Reading an antibody interface on a Lachnospiraceae RNA-binding protein

An isoleucine stands out at this site, a greasy side chain in a loop rich in aspartates and arginines. It belongs to the target, an RNA-binding protein from Lachnospiraceae, and the binder is an antibody Fv. Every structure here is modelled, and every verdict on binding is a prediction from that model, not a measurement.

Target: MIYEMNLNASPFEKIASGSKTFELRLFDAKRRRIDIGDRIVFTNLDNPMKKIAVTVRSLHRYASFEDLFADIPIEKCGNSSTDTPDMAAAGMSKYYTADQIRKYGVLGIEIVITDTSKVLKQLEEQKEAEFDRLFPDGMK

Starting Fv: VH: QVQLVQSGAEVKKPGSSVKVSCKVSGGSSNNYQMNWVRQAPGQGLEWMGRINLFRGRANYAQKFQGRVTITADESTSTAYMELSSLRSEDTAVYYCARPSSGLAFDIWGQGTMVTVSS VL: DIQMTQSPSSLSASVGDRVTITCQASQDIEKFLNWYQHKPGKAPNLLISDATTLQTGVPSRFSGSGSGTHFTFTISSLQPEDIATYYCQHLGYTNTITFGQGTKLEIK

Computed backbone of the complex, before any changes:
């Protein structure tokens, strides 16, 4: 399965450079569908022509970002090595409320860069197959 | 320290089934995948399948498709592998294994010897 | 499923020799290949991830190279403690996992 996600330019470029190998999200309904070996296409929100494809290597579930940063090195998540885990966790309040975190929990998605052109072609095929399944006789 | 503790050795007749358990113990593990690998006498390692504990979704090697069922019970932190229609060539040591981080297997169970003989 | 073919299936070498093991994938798997060392009575030990990345604590005499369909594992100077069976493994390119058949390494 191939998923599409958006990123701000900074985390996008850190993934592209290889310094960020973990993407952090709420363990919401969309993220509960992700499995190991699935692909994600990230779109740079500041440069929507820029896309990067990754493969999901592992999935790590936590009750909070505090627990996550106690286990996963913060620099692999895109944080400065001079930050503390507590500072990294506090910084996540820019993106997620305490109520959301309590409701869903959090997910560390370990990722590795793969061939973007190949995955984009496969994503197009996936969308066509899904359309054909939903509309087998076409639309008039 | 995370440990994988497997059920004991079994002796089975051809045509029967075996169900091996693998309990996760010793601390909290946040990586919820479990793999099953076997090694027949004088042979190499053979991956049988995997389960993702978040969704209970299993993926199987094509060789075992239709004969293997991998399940998990999150409440007991236990995974199960059931192999049906046993043959003499299914005699092997069966391991559960999982990564501590990434996809590389660095945590292994002690192994379960399954002997299939008439 | 992706198939992994190792060569040779067994190998004898002297202490100090350079040892080379190859692994062939049935399709392009980019760099999604690992190398393991397996000694009797112990769990397999990961030596190299993603074709080339040496794991922490693994001696520098071990190395890996390659991408696509052809991969090479090298021990630059064989030591007595390197007696083991070595496996390549595809992992992370598809949702299935495949080991090579293994290479048994012995000391002359």
């Amino acid at each position: 399965m191939i998923y599409e996600m958006n990123l701000n330019a900074s985390p996008f470029e850190k993934i592209a450079s290889g310094s960020k190998t973990f993407e952090l999200r709420l363990f919401d309904a969309k993220r509960r569908r992700i499995d190991i070996g699935d692909r994600i296409v990230f779109t740079n929100l500041d440069n929507p022509m820029k896309k990067i494809a990754v493969t999901v290597r592992s999935l790590h579930r936590y009750a909070s970002f505090e627990d996550l940063f106690a286990d996963i090195p913060i620099e692999k998540c895109g944080n400065s090595s001079t930050d503390t885990p507590d500072m990294a966790a506090a910084g996540m309040s820019k993106y997620y409320t305490a109520d959301q975190i309590r409701k869903y929990g959090v997910l560390g998605i370990e990722i590795v860069i793969t061939d973007t052109s190949k995955v984009l072609k496969q994503l197009e095929e996936q969308k066509e197959a899904e359309f054909d399944r939903l509309f087998p006789d076409g639309m008039k | 320290q995370v440990q994988l503790v497997q059920s004991g050795a079994e002796v089975k007749k051809p045509g029967s089934s075996v169900k091996v358990s693998c309990k996760v113990s010793g601390g909290s593990s946040n990586n919820y995948q479990m793999n099953w690998v076997r090694q027949a006498p004088g042979q190499g390692l053979e991956w049988m399948g995997r389960i993702n504990l978040f969704r209970g979704r299993a993926n199987y090697a094509q060789k075992f498709q239709g004969r293997v069922t991998i399940t998990a019970d999150e409440s007991t932190s236990t995974a199960y592998m059931e192999l049906s229609s046993l043959r003499s060539e299914d005699t092997a040591v069966y391991y559960c294994a999982r990564p501590s981080s990434g996809l590389a297997f660095d945590i292994w169970g002690q192994g379960t010897m399954v002997t299939v003989s008439s | 499923d992706i198939q992994m073919t190792q060569s040779p299936s067994s190998l004898s070498a002297s202490v100090g020799d350079r040892v080379t093991i190859t692994c062939q994938a049935s399709q392009d798997i980019e760099k999604f290949l690992n190398w393991y060392q397996h000694k009797p009575g112990k769990a397999p030990n990961l030596l190299i991830s993603d074709a080339t990345t040496l794991q922490t604590g693994v001696p520098s005499r071990f190395s890996g190279s390659g991408s696509g369909t052809h991969f090479t594992f090298t021990i630059s100077s064989l030591q007595p403690e390197d007696i083991a069976t070595y496996y390549c493994q595809h992992l992370g390119y598809t949702n299935t996992i495949t080991f090579g058949q293994g290479t048994k390494l012995e000391i002359k």

Binder residues are marked HC (heavy chain) or LC (light chain), and unmarked residues are the target's. Numbering is sequential along each chain. Each mutant is built on the best design so far, the incumbent, and compared with it.

1. The first mutant combines HC L103F with LC Y93E/N95K. HC Leu103 rests against Arg57, LC Tyr93 hydrogen-bonds to Lys118 and through its backbone to Arg39, and LC Asn95 grazes Ile36. Predicted binding is improved, and all three mutations are kept. HC Phe103 and LC Lys95 both lie against Ile36, and the lysine forms a salt bridge with Asp38, as HC Arg50 now does with Asp35. Covering the isoleucine while pairing its acidic neighbours probably outweighs the lost tyrosine bonds.

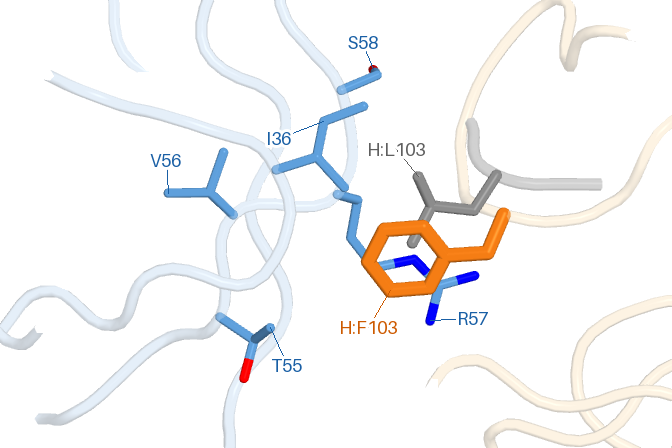
HC L103F near Ile36 and Arg57, with the old side chain gray, the new one orange and target residues blue. In every panel, a dashed line is a polar contact in that particular model; the discussion ignores those that don't recur across predictions.

2. Next comes HC R55L with LC F32S/K95L. HC Arg55 hydrogen-bonds to the backbone of Arg32 and Arg33, LC Phe32 leans on Val112, and LC Lys95 pairs with Asp38. This is a poorer predicted binder. The serine makes no steady contact, HC Leu55 only skims the loop, and LC Leu95 meets Gly37 but cannot form the salt bridge. The light-chain losses are plausible causes, though neither is isolated.

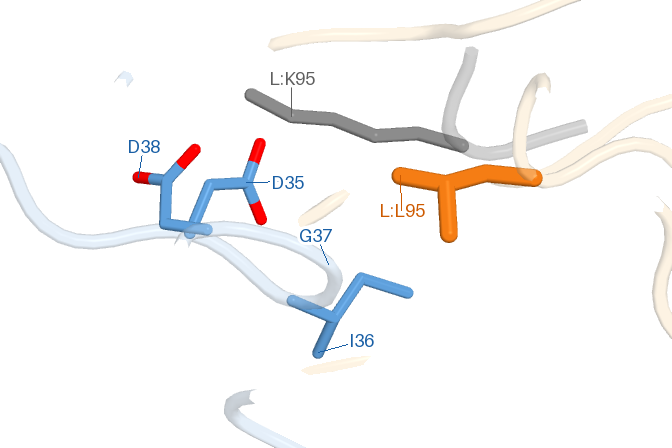
LC K95L beside Asp35, Ile36, Gly37 and Asp38.

3. HC S101R/G102L is paired with LC E30H. HC Ser101 brushes Ser58 and Glu110, the HC Gly102 backbone hydrogen-bonds to Glu110, and LC Glu30 bonds to Thr114. Predicted binding is sharply reduced. The model finds no reliable placement, so new contacts cannot be read. Adjacent bulky side chains may disturb this conformation of CDR-H3, the third heavy-chain binding loop.

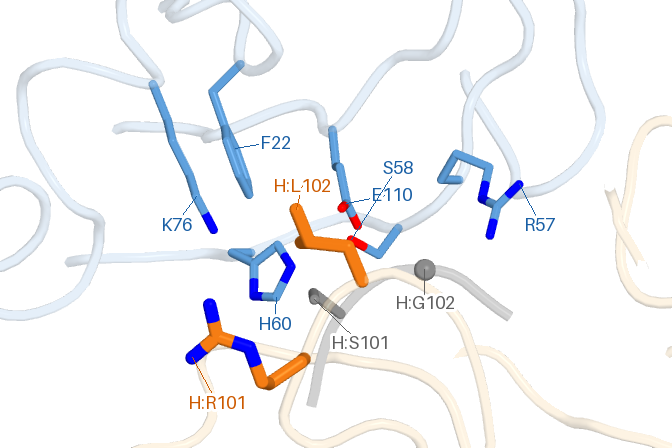
HC S101R/G102L laid onto the incumbent's pose, near Arg57, Ser58 and Glu110.

4. HC G102D/F103L with LC K95M changes the glycine bonded to Glu110, the ring on Ile36 and the lysine paired with Asp38. The result is a much poorer predicted binder, with no trustworthy pose. Methionine cannot supply the lysine's charge, and an aspartate near Glu110 could be repelled, but both explanations are inferences from the incumbent's structure.

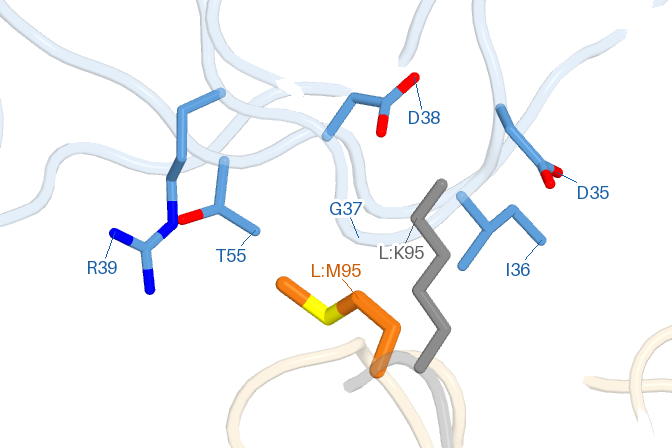
LC K95M overlaid on the incumbent's pose, beside Asp35, Ile36 and Asp38.

5. Three phenylalanines become aliphatic in HC F54L/F103L with LC F32I. HC Phe54 sits among Phe27, Leu59, His60, Arg61 and Leu107, while HC Phe103 covers Ile36 and LC Phe32 meets Val112. Predicted binding is greatly reduced, and the complex cannot be placed with confidence. Shrinking all three at once may remove too much packing, though that does not say which ring matters.

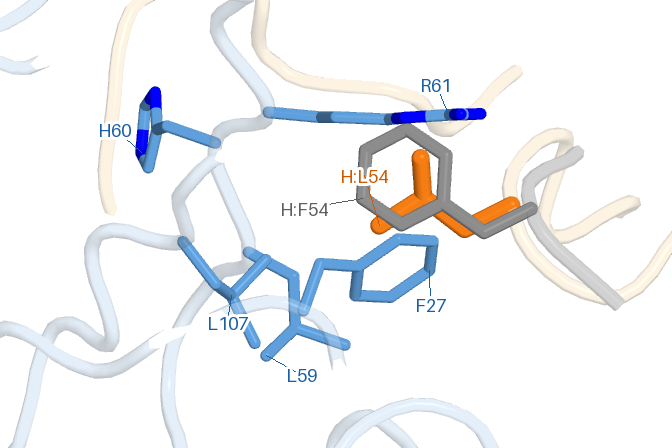
HC F54L among Phe27, Leu59, His60, Arg61 and Leu107.

6. HC Q33T/G102T puts threonine in place of a glutamine lying on Ile36 and the glycine bonded to Glu110. It is a far poorer predicted binder, again without a dependable pose. The shorter HC Thr33 may lose its reach to Ile36, or a branched residue at HC 102 may sit badly among its present neighbours.

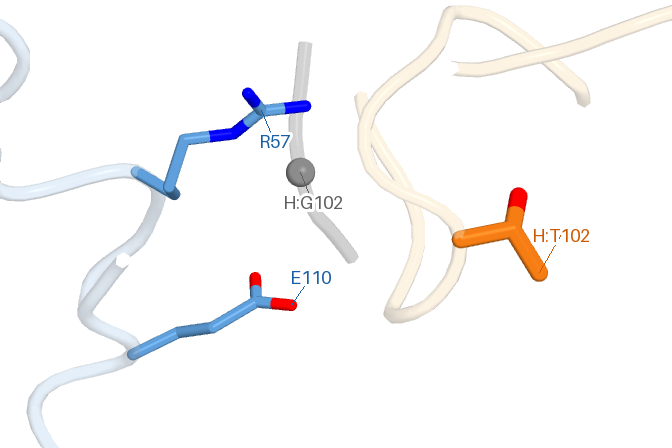
HC G102T laid onto the incumbent's pose, with Arg57 and Glu110.

7. In HC N52L/S100N/G102I, the outgoing asparagine hydrogen-bonds to Asp35, the serine grazes His60, and the glycine bonds to Glu110. Predicted binding is strongly reduced. No credible pose emerges to explain why, but a leucine side chain cannot reproduce the bond to Asp35, and the CDR-H3 mutations may add strain.

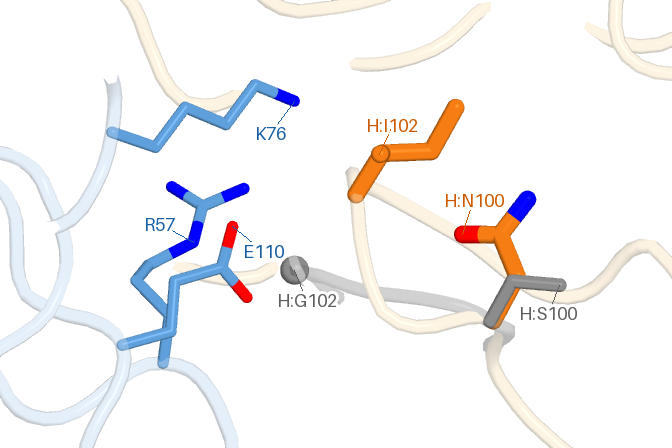
HC S100N/G102I overlaid on the incumbent's pose, near Arg57, Lys76 and Glu110.

8. HC F54L/R55L replaces the ring beside Phe27 and Arg61 and the arginine bonded to the backbone of Arg32 and Arg33. This is a better predicted binder and becomes the incumbent. HC Leu54 and HC Tyr32 contact Arg61, and HC Leu55 lies along Arg32, although HC Arg50 loses its bridge to Asp35. Removing a positive charge beside the target's arginines may be the benefit. Each mutation has already appeared in a losing mutant, which suggests its companions there were the trouble.

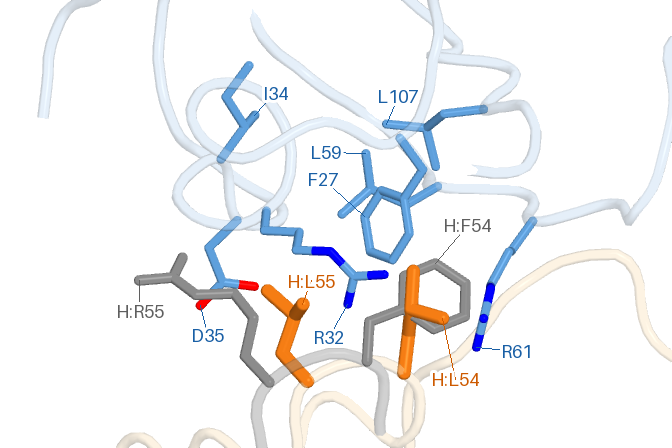
HC F54L/R55L with Phe27, Arg32, Asp35 and Arg61.

9. LC K31V/F32H alters a lysine that just reaches Val112 and the phenylalanine resting on it. Predicted binding is reduced. Neither new residue holds a steady contact, and a new hydrogen bond from HC Asn30 to Tyr62 does not compensate. The smaller, more polar histidine is probably a poor match for valine.

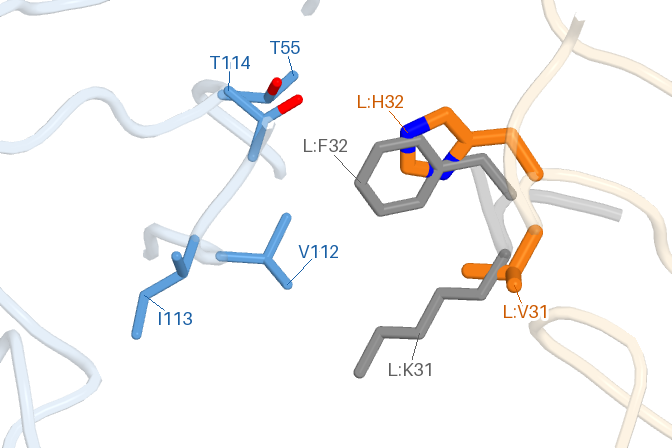
LC K31V/F32H near Thr55, Val112 and Thr114.

10. HC Y32R/L54P comes with LC E30K. HC Tyr32 lies against His60 and Arg61, HC Leu54 touches Arg61, and LC Glu30 hydrogen-bonds to Thr114. The mutant is a much poorer predicted binder. The pose shifts, with HC Arg32 bridging to Asp71, HC Pro54 meeting Phe27 and Arg61, and LC Lys30 bonding to the Ile113 backbone. These contacts look reasonable and do not explain the loss.

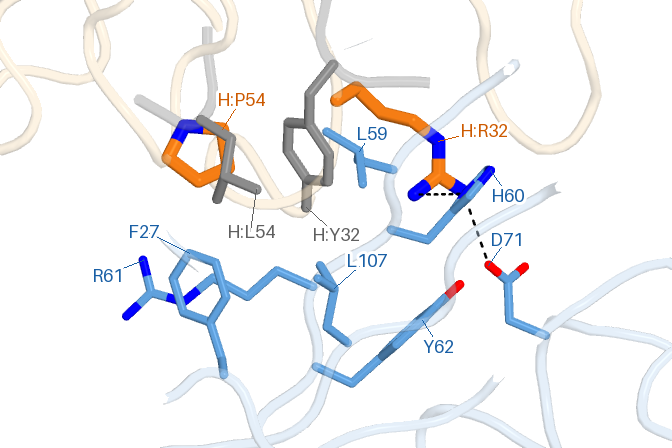
HC Y32R/L54P with Phe27, His60, Arg61 and Asp71.

11. HC Y32E/L55R/F105L changes the tyrosine on His60 and Arg61, the leucine on Arg32, and a phenylalanine with no steady target contact. Predicted binding is heavily reduced. HC Glu32 only brushes Leu59 and Arg61, and HC Arg55 bonds to the Arg33 backbone. Lost packing and the returning positive charge may both hurt, while HC Leu105 could act within the antibody.

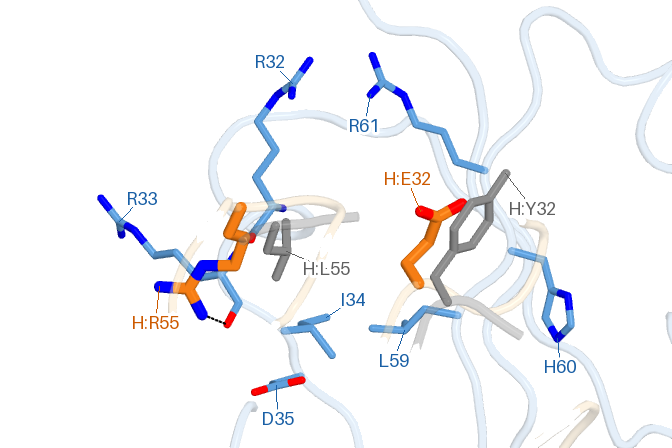
HC Y32E/L55R near the target's Arg32, Arg33, His60 and Arg61.

12. HC P99L/G102T is combined with LC L91Y. HC Pro99 has no steady contact, HC Gly102 now shares a backbone hydrogen bond with Arg57, and LC Leu91 skims Gly37. Predicted binding is greatly improved, and all three carry forward. LC Tyr91 presses on Ile36 and hydrogen-bonds to its backbone, while HC Leu99 just reaches that residue and HC Gln33 leaves it. The backbones of HC Ser101 and HC Thr102 bond to Arg57, HC Phe103 gains Val56, and HC Arg50 regains Asp35. The tyrosine and an adjusted CDR-H3 probably work together. HC G102T also appears in mutant 6, so its surroundings seem to matter.

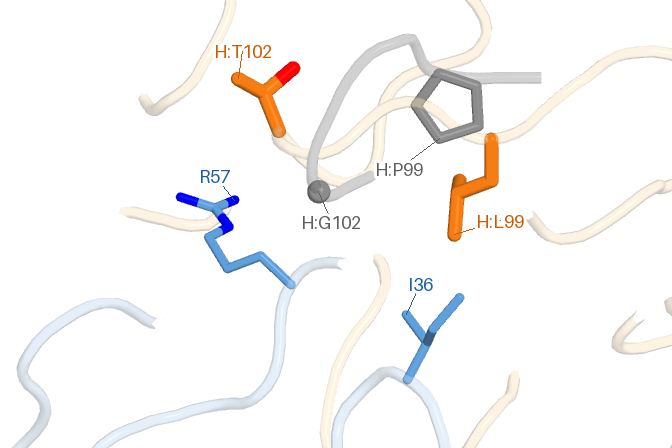
HC P99L/G102T beside Ile36 and Arg57.

13. HC L55G/S100R with LC E93D replaces the leucine on Arg32 and Asp35, a serine grazing Arg57, and a glutamate now paired with Arg39. This is a far poorer predicted binder. LC Asp93 keeps the salt bridge and HC Arg100 reaches His60, but HC Gly55 loses contact. The links from HC Arg50 to Asp35 and HC Ser101 to Arg57 also go, making the heavy-chain mutations the likelier cause.

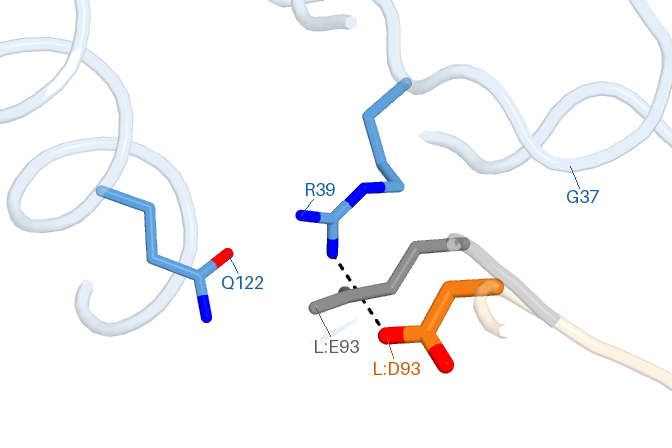
LC E93D with Gly37, Arg39 and Gln122.

14. LC D28G/Y91R swaps an aspartate at the fringe of Lys118 and the tyrosine holding Ile36. Predicted binding is sharply reduced. In a shifted pose, LC Arg91 pairs with Glu110 but sits near the like charge of Arg57, while HC Phe103 leaves Ile36 and HC Leu55 leaves Arg32. The new salt bridge apparently cannot repay the repulsion and lost packing.

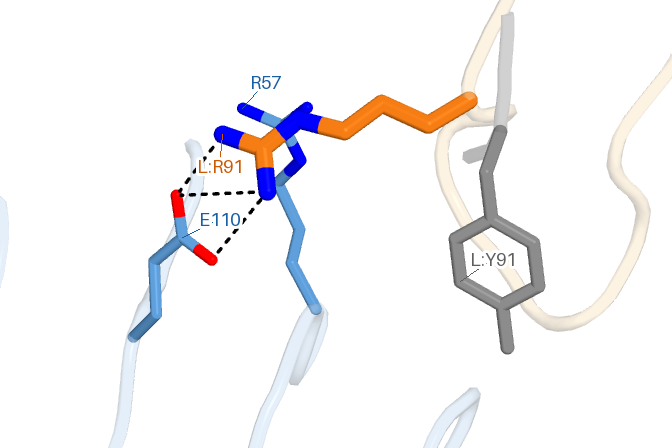
LC Y91R near Arg57 and Glu110, with the incumbent laid onto the mutant's pose.

15. HC T102N/F103L is joined by LC F32I. The threonine's backbone bonds to Arg57, HC Phe103 spans Ile36, Thr55, Val56 and Arg57, and LC Phe32 covers Arg57 and Val112. Predicted binding is reduced. HC Leu103 retains only Arg57, which the other new residues merely brush. The rings' broad faces seem to be missed, even though LC Glu30 gains salt bridges to Arg39 and Lys118.

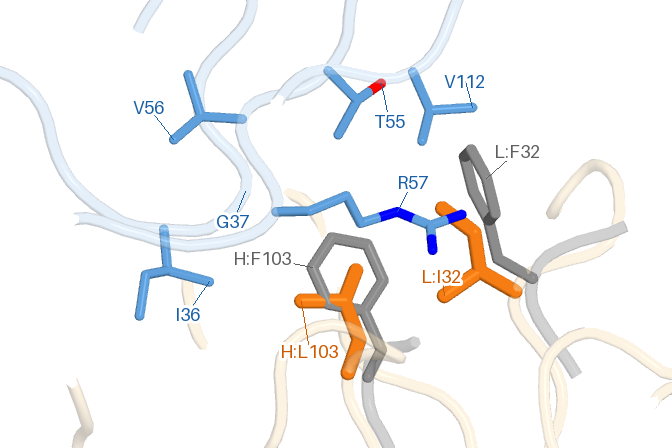
HC F103L and LC F32I with Ile36, Val56, Arg57 and Val112.

16. HC Y32E/L55R/F103L changes a tyrosine now without steady contact, the leucine on Arg32 and Asp35, and the ring between Ile36 and Arg57. It is a much poorer predicted binder, and no pose is reliable. Positive charge at HC 55 and thinner packing at HC 103 are reasonable suspects, as in earlier mutants.

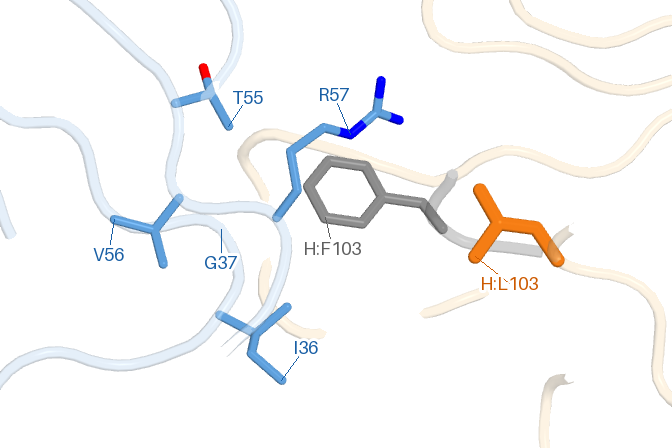
HC F103L laid onto the incumbent's pose, near Ile36, Thr55 and Arg57.

17. LC Y91R/K95Y replaces the tyrosine on Ile36 and the lysine that runs along that loop to Asp38. Predicted binding is greatly reduced. LC Arg91 keeps the bond to the Ile36 backbone but not the packing, and LC Tyr95 offers Asp38 a hydrogen bond in place of a salt bridge. Hydrogen bonds alone appear not to substitute for hydrophobic cover and matched charge.

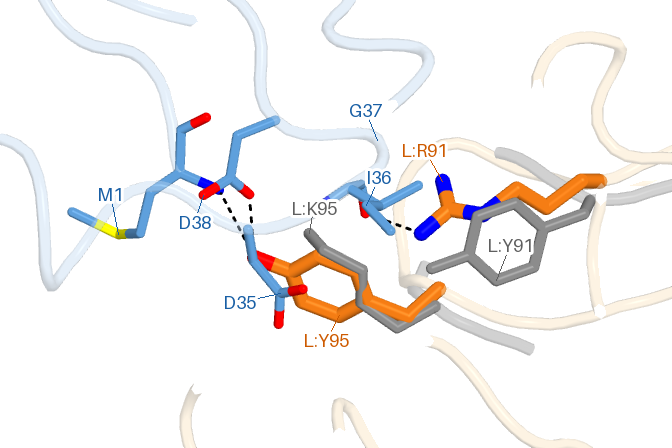
LC Y91R/K95Y with Asp35, Ile36, Gly37 and Asp38.

The best design is mutant 12, carrying HC F54L/R55L/P99L/G102T/L103F and LC L91Y/Y93E/N95K. It is a far better predicted binder than the start, with a confidently modelled interface.

Final Fv: VH: QVQLVQSGAEVKKPGSSVKVSCKVSGGSSNNYQMNWVRQAPGQGLEWMGRINLLLGRANYAQKFQGRVTITADESTSTAYMELSSLRSEDTAVYYCARLSSTFAFDIWGQGTMVTVSS VL: DIQMTQSPSSLSASVGDRVTITCQASQDIEKFLNWYQHKPGKAPNLLISDATTLQTGVPSRFSGSGSGTHFTFTISSLQPEDIATYYCQHYGETKTITFGQGTKLEIK

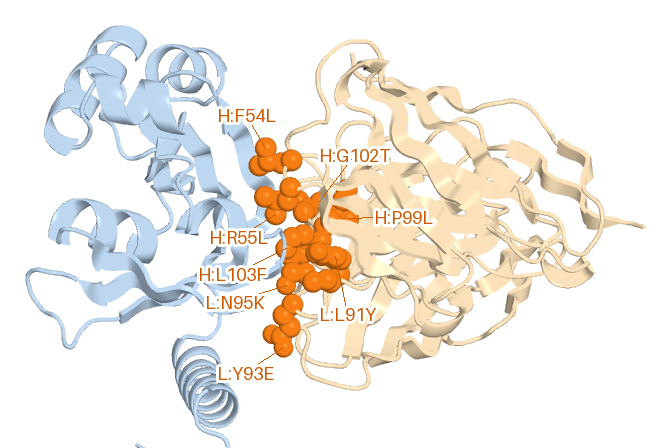
The final complex, with the target pale blue, the binder pale orange and side chains that differ from the start as orange spheres.

The predictions favor aromatic cover for Ile36 and the neighbouring strands: tyrosine at LC 91, phenylalanine at HC 103, and phenylalanine at LC 32 over Arg57 and Val112. Around that core they favor matched polar partners. HC Arg50, HC Asn52 and HC Arg57 meet Asp35, LC Lys95 meets Asp38, LC Glu93 meets Arg39, and LC Glu30 meets Thr114. The target's Arg57 takes LC Asp50 and the CDR-H3 backbone, while leucines at HC 54 and 55 suit the surfaces by Arg61 and Arg32.

They disfavor shrinking those phenylalanines, arginine at LC 91 or HC 55, and losing the charge at LC 95. Replacing HC Gly102 succeeds only as threonine alongside HC P99L and LC L91Y. Since every mutant changes several residues, treat these as preferences for combinations.